# Reading an interface one substitution at a time: a minibinder on a dehydratase

The surface this binder covers is mostly greasy, with charges around it. Helices, a strand and a loop of the target supply phenylalanines, valines and a proline, while an arginine, a histidine and some acidic residues offer polar partners. The target is beta-hydroxyacyl-ACP dehydratase from a Halobacteriovoraceae bacterium, an enzyme of fatty acid synthesis. No experiment stands behind what follows: the structures and the effects on binding are all model predictions.

Target sequence: MNIKELIPQREPFLFIDHILEVDAQTIKSEMTFTPELDFFQGHFPSNPIVPGVILNEHCFQTAAAFIAKNEGGINNQLAVVSRVQSAKFKNLVKPEDKIISTTTLVERIANAAFFKSVVLNQDKQKVLIIEFSVALVGDGHA

Starting binder sequence: DDDDDDDYEIYYSPELLRKMMKKLREVHEKFYKNNDLTEDGFKELVEEIKEQYKDMAKGASPKEKEFIKFEFETELEDLKMAFGFDEEIDLDLD

The predicted pose of the binder on its target:
């Protein structure tokens, strides 16, 4: 599945290369961080790493893709991240690294969807575990 | 449940995220121009980042400020993991 068919973000603010799997509960996504990405120059000049804020956005975009696939589309009417319950950063991501993320719909209550993302690097080490809620605003006007 | 004190009710804003990334780049380039980070340099860097995020929060709604605070704490985690500095710094956006 092409990520650009699921979410509206585009380069330089698109942080998913591929959607690997999608089912009713779970979406897997991946991203490879090439050395020429602009944020490496400032973060940090002697020790380049992927900013944690980008890893957060990768997870949020992945959840948006899940909603687009399973909740009937995406167009400026999509859900908005409304709460972060927990974010635990375990390992840094460096140039040339790949992340593979599993984002799971934990619970849906009223107009909110609760997600947990587990981000692993290419060595299957945990990078980020983040739990967040998305307010569901309706392309589902039913 | 384990980390209730890290809970943020936010308004996600792609525009604020973009501003944060730009400011982070500017602050880091300014501080790294001639030097590697030391413990004292790290504290100065964190204070500059704090001031930039506080400036972005001027006029922001309470939930936008929570988003800014969350991402500031994320950047602090990056600095701690990348350089080994362990400093508790709170962002006051009021």
């Amino acid at each position: 599945m092409n990520i650009k068919e699921l979410i509206p973000q585009r380069e330089p603010f698109l942080f998913i290369d591929h959607i690997l799997e999608v089912d009713a509960q779970t979406i897997k996504s991946e991203m490879t961080f090439t050395p020429e990405l602009d944020f490496f120059q400032g973060h940090f000049p002697s020790n380049p790493i992927v900013p944690g804020v980008i890893l957060n956005e990768h997870c949020f975009q992945t959840a948006a893709a899940f909603i687009a696939k399973n909740e009937g589309g995406i167009n400026n009417q999509l859900a908005v991240v409304s709460r972060v319950q927990s974010a635990k950063f375990k390992n840094l991501v460096k140039p040339e690294d790949k992340i593979i993320s599993t984002t799971t719909l934990v619970e849906r209550i009223a107009n909110a969807a609760f997600f947990k993302s587990v981000v692993l690097n290419q060595d299957k080490q945990k990078v980020l575990i983040i739990e967040f809620s998305v307010a569901l605003v309706g392309d589902g006007h039913a | 449940d384990d980390d209730d004190d890290d809970d943020y009710e936010i308004y996600y804003s792609p525009e604020l995220l973009r501003k944060m990334m730009k400011k982070l780049r500017e602050v880091h380039e300014k501080f790294y121009k001639n030097n590697d980070l030391t413990e004292d340099g790290f504290k100065e860097l964190v204070e500059e980042i704090k001031e930039q995020y506080k400036d972005m929060a001027k006029g922001a709604s309470p939930k936008e400020k929570e988003f800014i605070k969350f991402e500031f704490e994320t950047e602090l985690e990056d600095l701690k993991m990348a350089f080994g500095f362990d400093e508790e710094i709170d962002l006051d956006l009021d």

The binder, a 94-residue minibinder, makes contact in three places. Its N-terminal loop runs along target strand residues V81 to Q85. Its helix 1 crosses target residues F13, D38, V53 and I54. Its helix 3 sits over H43, F44, N47 and G52. Each mutant below is compared with the parent, the best design so far.

## D3P/Y32M/D36S/E75T

Four substitutions come together. In the parent, binder D3 only grazes target K88, and D36 touches nothing steadily. Y32, on helix 1, packs against F44 and P45, while E75, on helix 3, hydrogen-bonds to H43. The mutant comes out far behind in the prediction, so the parent stays. M32 keeps P45 but loses F44, T75 merely brushes V53, and neither P3 nor S36 finds a partner. The pose also shifts, costing the D7 salt bridge with R83. Threonine is shorter than glutamate and uncharged, which probably explains the lost H43 contact, but the four effects can't be separated.

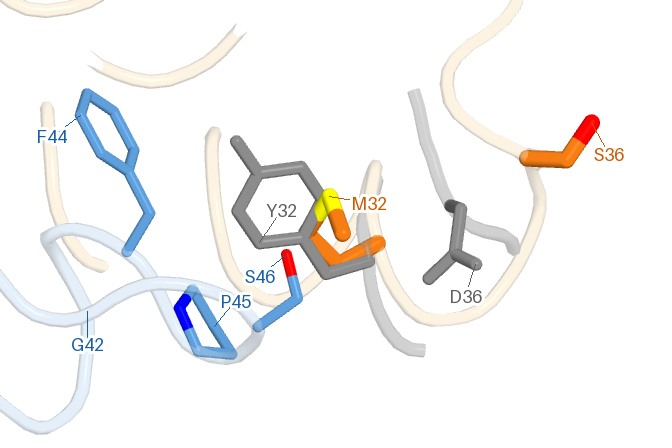
Close-up of Y32M and D36S near target residues G42, F44, P45 and S46, with the old side chains gray, the new ones orange and the target blue. These views use one predicted model apiece and draw its polar contacts as dashes; the text follows the consensus of the predictions, so the two can differ.

## L17V

L17 sits on helix 1 and packs against target E57. This substitution trims it to a smaller hydrophobic residue. Predicted binding is essentially unchanged, and the parent is kept. V17 has no steady contact, probably because it is shorter. The D7 salt bridge with R83 and the Y8 backbone pairing with V84 disappear too, while binder F67 now packs on F60. The contacts alone don't explain why the result is so even.

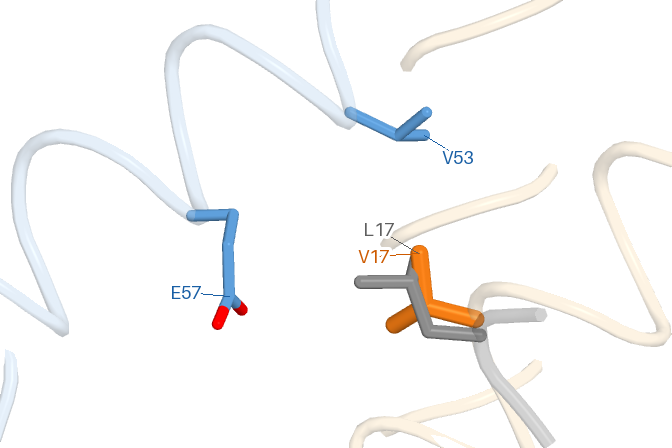
Close-up of L17V, with target residues V53 and E57.

## I10H

I10 lies in the N-terminal loop, where its side chain packs on V81 and S82 and its backbone pairs with S82. Histidine is more polar. The mutant lands level with the parent, which remains in place. H10 loses all of those contacts, and the D7 salt bridge goes as well. In exchange, binder Y11 packs on V81 and S82, and Y8 reaches V137. These replacements may offset the loss.

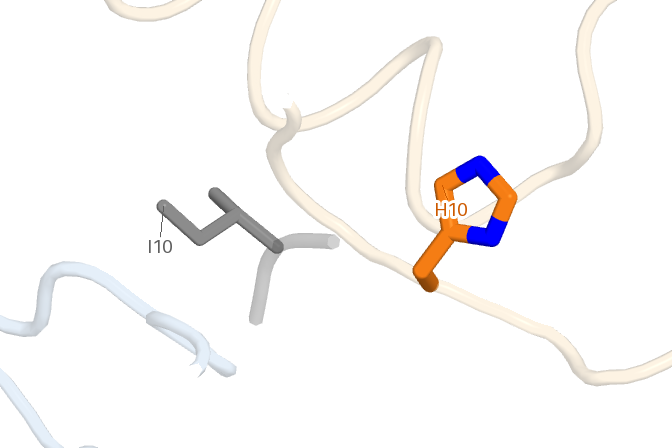
Close-up of I10H, with the old binder laid onto the new pose; no target residue is close enough to be drawn.

## L37Y

L37 is in the loop after helix 1 and has no steady target contact. The substitution puts a large aromatic side chain there. It is predicted to stabilize the complex, and this mutant becomes the new parent. Y37 packs on F44 and P45, and D78 gains contact with F44, although Y32 lets go of that phenylalanine. A broad aromatic ring suits a hydrophobic patch, which is the likely reason for the gain.

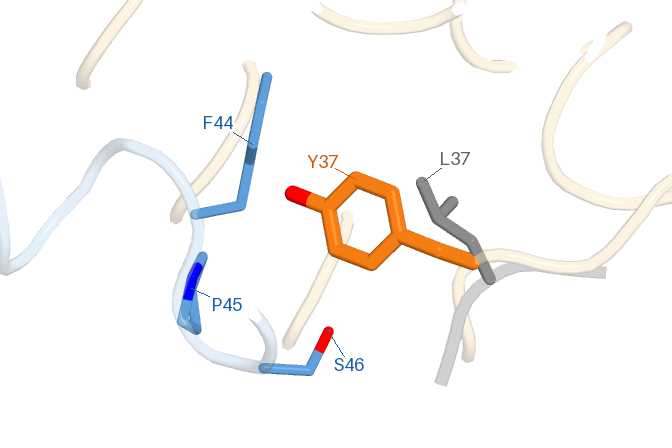
Close-up of L37Y, with target residues F44, P45 and S46.

## D1Q/L17M/D78E/A82V

D1 touches nothing steadily, and L17 packs on V53 and E57. On helix 3, D78 hydrogen-bonds to H43 and to the backbone of G52, and packs on F44, I49 and P51. A82 packs on F44, and its backbone hydrogen-bonds to N47. With all four changed, predicted affinity falls sharply, and the parent stands. E78 keeps both hydrogen bonds but leaves F44. V82 gains L92 yet loses the backbone bond to N47, M17 keeps only V53, and Q1 remains idle. F83 also loses F44 and N47. Larger side chains at 78 and 82 may crowd this close contact, though the group doesn't show which one matters.

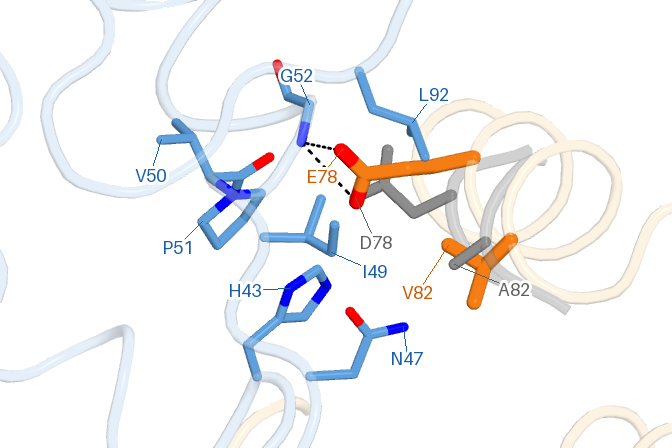
Close-up of D78E and A82V, with target residues H43, N47, I49, V50, P51, G52 and L92.

## D7E/R18V/D78Y/A82G

In the parent, D7 forms a salt bridge with R83 and R18 packs on F13. D78 holds H43 and the G52 backbone, and A82 sits against F44 and N47. This mutant swaps all four, and it is expected to hurt binding badly; the parent carries on. The model settles on no dependable placement, so its new contacts can't be read. Tyrosine lacks aspartate's negative charge and is much bulkier, a plausible problem at 78, but no single substitution can be blamed.

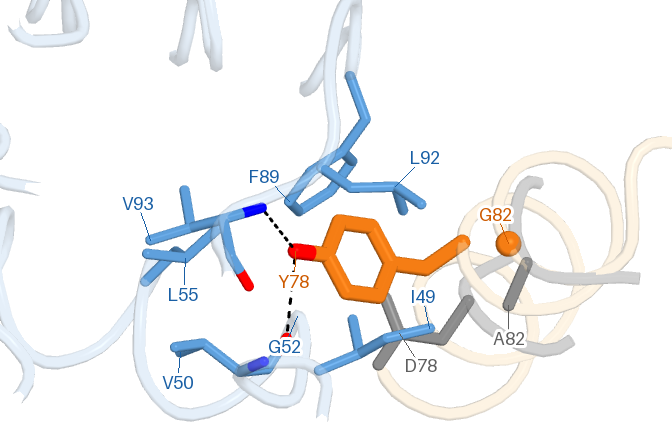
Close-up of D78Y and A82G, with target residues I49, V50, G52, L55, F89, L92 and V93.

## L79V

L79, on helix 3, packs on F44. Valine keeps the hydrophobic character in a smaller side chain. The prediction barely separates this mutant from the parent, which is retained. V79 still packs on F44, while F83 loses its contact with N47. Preserving a greasy contact with F44 probably accounts for the tie.

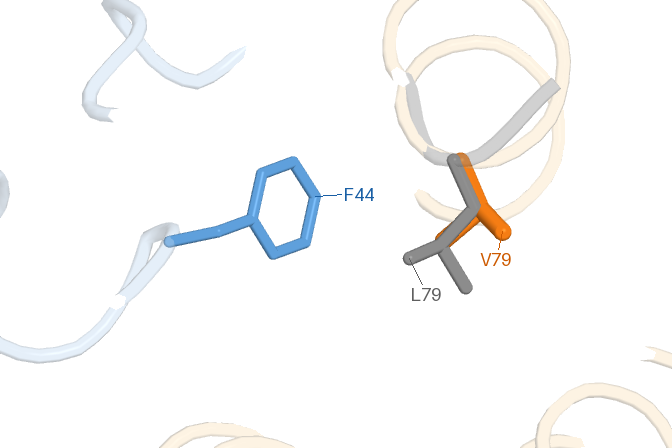
Close-up of L79V, with target residue F44.

## F83N

F83, near the end of helix 3, packs on F44 and N47. Asparagine replaces its aromatic ring with a small polar group. Predicted binding is about the same, and the parent does not change. N83 has no steady contact, and L17 loses V53 as well. Other binder residues still cover F44, so this ring may be partly redundant.

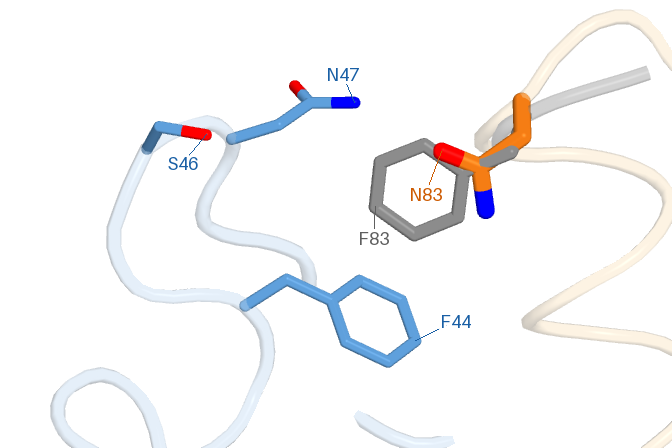
Close-up of F83N, with target residues F44, S46 and N47.

## D7E/R25M/D78A/A82R

Here D7, with its salt bridge to R83, becomes glutamate. R25, which forms a salt bridge with D38 and a hydrogen bond to Q41, becomes methionine. D78 loses its acid group to alanine, and A82, close to F44 and N47, becomes arginine. The mutant is predicted to destabilize the complex strongly, leaving the parent in place. Again there is no trustworthy pose from which to read contacts. Methionine can't form a salt bridge with D38 and alanine can't replace aspartate's side-chain hydrogen bonds, so lost polar contacts are a reasonable suspicion, not a proven cause.

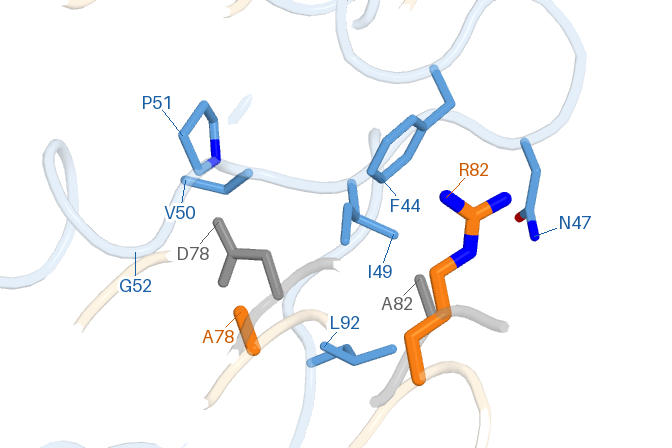
Close-up of D78A and A82R, with target residues F44, N47, I49, V50, P51, G52 and L92.

## Y12Q/H28I/E71Q/L79R

Y12, in the N-terminal loop, hydrogen-bonds to E57 and packs on F60 and V81. H28 and L79 both pack on F44, and E71 touches V53 and hydrogen-bonds to N56. Changed together, they leave the mutant far behind in the prediction, and the parent holds. Q12 and I28 have no steady contacts, whereas Q71 and R79 keep those of the residues they replace. The salt bridge between R25 and D38 is also gone, though E66 forms one with R83. Losing Y12's aromatic packing may contribute, but the group hides its share.

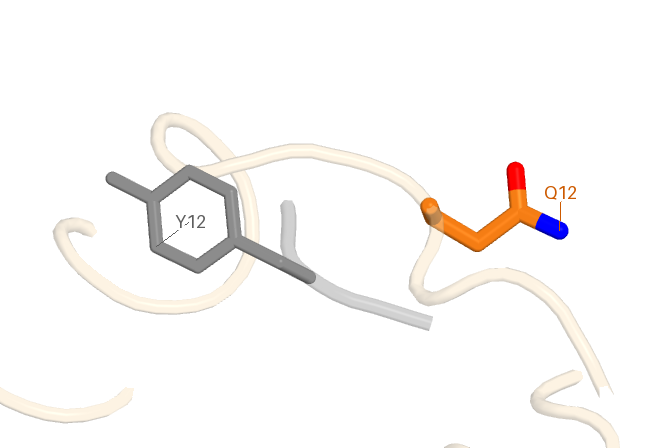
Close-up of Y12Q, with the old binder laid onto the new pose; no target residue is close enough to be drawn.

## Y12N

This mutant changes Y12 alone, removing the ring that packs on E57, F60 and V81 and the hydrogen bond to E57. Predicted affinity neither rises nor falls appreciably, so the parent remains. N12 packs on V80 instead. Elsewhere E66 forms a salt bridge with R83, and F67 packs on V84. Those new contacts may compensate for the missing ring.

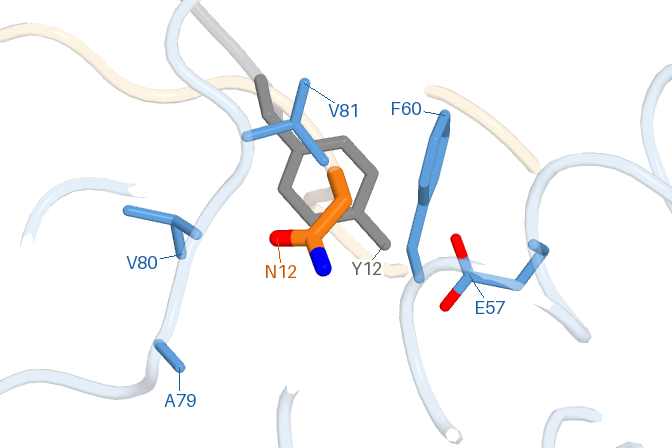
Close-up of Y12N, with target residues E57, F60, A79, V80 and V81.

## E9M/Y37V/E71D/D78S

E9 skims S82 and R83, Y37 packs on F44 and P45, E71 packs on V53 and bonds to N56, and D78 grips H43 and the G52 backbone. All four are replaced. The mutant comes out far behind, and the parent is kept. M9 and V37 make no steady contact, D71 keeps V53 but not N56, and S78 has only glancing contacts. Serine is smaller than aspartate and uncharged, which may weaken the hold on H43, but the loss belongs to the whole set.

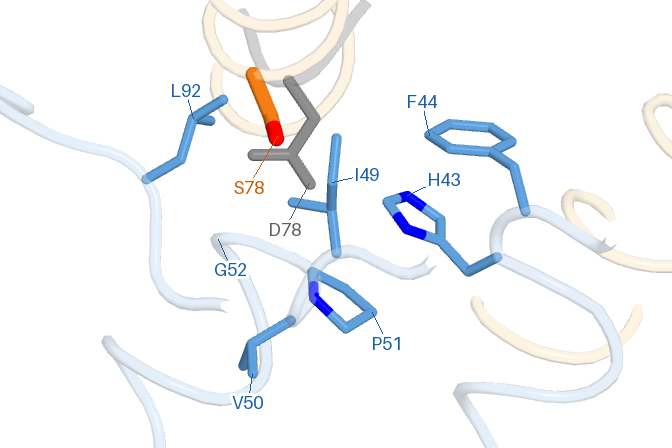
Close-up of D78S, with target residues H43, F44, I49, V50, P51, G52 and L92.

## Y8I

Y8 pairs with V84 through its backbone, in the N-terminal loop. Isoleucine takes away the aromatic ring and hydroxyl. The prediction shows no clear change, and the parent stays. I8 packs on A135 but loses the backbone pairing, while E66 gains a salt bridge with R83. That new charge pair may help balance the loss.

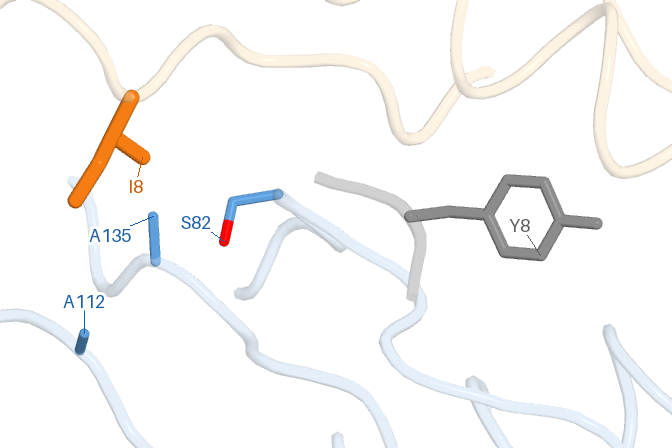
Close-up of Y8I, with the old binder laid onto the new pose and target residues S82, A112 and A135.

## D2E/D5Y/H28W/F83Y

D2 is free of the target and D5 skirts Q85, S86 and K88. H28 packs on F44, and F83 on F44 and N47. With these four substitutions, predicted binding is reduced, so the parent survives. Y5 now packs on A87 and F89, and Y83 keeps its predecessor's contacts. W28, however, moves from F44 to G42, E2 stays idle, and both E75 and D78 lose packing. Tryptophan's size may disturb the area around F44, though this can't be isolated.

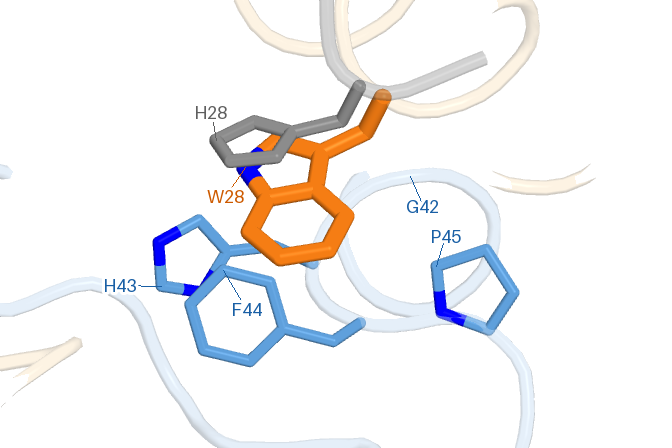
Close-up of H28W, with target residues G42, H43, F44 and P45.

## A82L

A82 packs on F44 while its backbone hydrogen-bonds to N47. Leucine is tested here by itself. The mutant comes out behind, and the parent is unchanged. L82 touches more of the target, namely F44, N47, I49 and L92, but the backbone hydrogen bond is lost and D78 no longer packs on F44. The extra bulk probably costs more than its added contacts return.

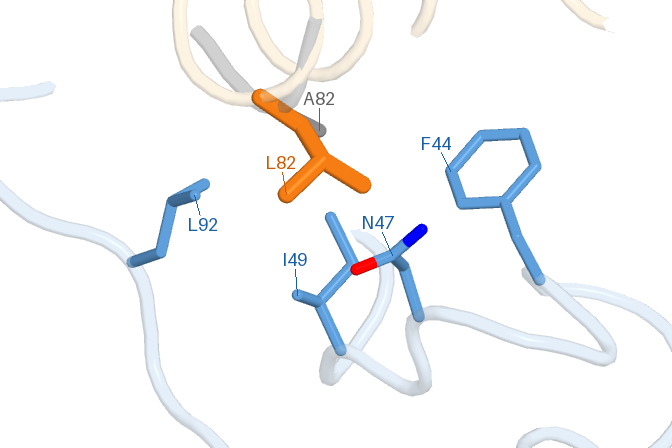
Close-up of A82L, with target residues F44, N47, I49 and L92.

## D5E/D6E/I10D/A82V

D5 and D6 make only passing contact with the strand, I10 packs on V81 and S82, and A82 sits against F44. All four change at once. The set is expected to hurt, and the parent remains. E5, E6 and D10 have no steady contacts. V82 packs on F44, N47, I49 and L92 but loses the backbone bond to N47. A charged aspartate is a poor match for V81, a likely contributor alongside the bulkier residue at 82.

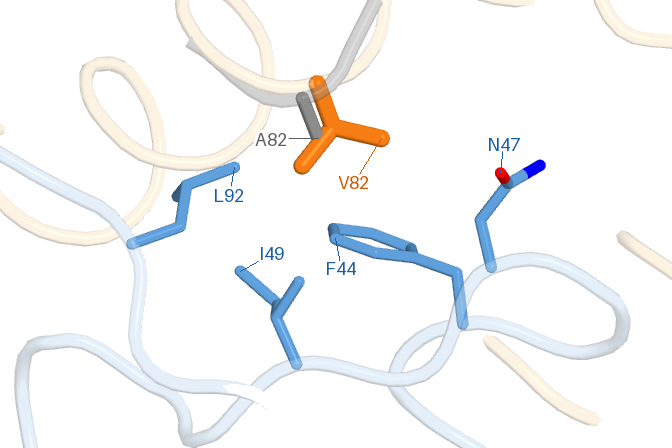
Close-up of A82V, with target residues F44, N47, I49 and L92.

## I10F/P14R/E77Q/M81L

I10 packs on V81 and S82. P14, at the start of helix 1, and E77, on helix 3, have no steady contact, while M81 packs on F89, K90, N91 and L92. With all four replaced, the mutant comes out ahead in the prediction and becomes the new parent. F10 packs on V81 and V84 and keeps the backbone pairing with S82. R14 forms a salt bridge with E57 and packs on Q9 and F13, Q77 packs on F89, and L81 holds F89 and L92. Added hydrophobic and charge contacts probably help, but the gain can't be assigned to any one of them.

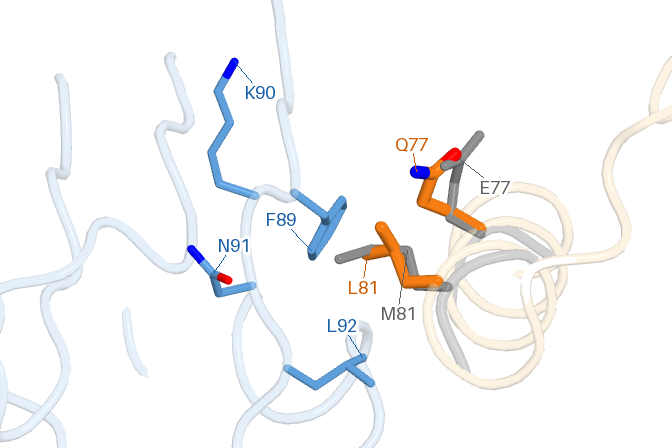
Close-up of M81L and E77Q, with target residues F89, K90, N91 and L92.

## The best design

The best design overall is this last mutant, which carries L37Y plus I10F/P14R/E77Q/M81L and comes out ahead of the starting binder in the prediction.

Final binder sequence: DDDDDDDYEFYYSRELLRKMMKKLREVHEKFYKNNDYTEDGFKELVEEIKEQYKDMAKGASPKEKEFIKFEFETELQDLKLAFGFDEEIDLDLD

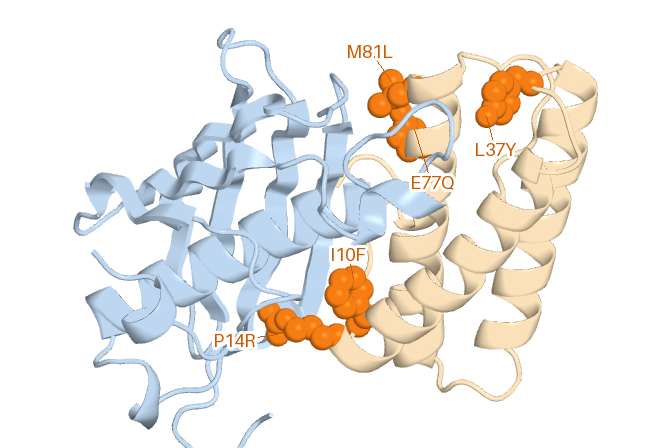
The whole final complex, with the target pale blue, the binder pale orange and the side chains that differ from the start shown as orange spheres.

## What this target wants from a binder

The predictions favor hydrophobic, often aromatic, cover for F44 and P45. Tyrosine at binder position 37 has the clearest support, because it was tested alone. Positions 79 and 83 are more forgiving: L79V and F83N each changed little.

On helix 3, keep position 82 small. Leucine alone is predicted to hurt, and both groups containing valine fell, each losing the backbone bond to N47. Glycine and arginine also appeared only in losing groups. Aspartate at 78 is the safe choice for reaching H43 and the G52 backbone, since all four replacements sat in mutants that fell far behind, though none was tested alone.

Along the strand, a hydrophobic residue at position 10 suits V81 and V84. Phenylalanine is in the best design, histidine was neutral, and aspartate came with a loss. Positions 8, 12 and 17 each tolerated a single substitution, so their contacts seem replaceable.

Charge should be matched: R14 with E57, R25 with D38, and D7 with R83 are sensible pairs to keep, though no single substitution tested them. Above all, avoid adding bulk where helix 3 already sits close, and don't assume that more contacts mean tighter predicted binding.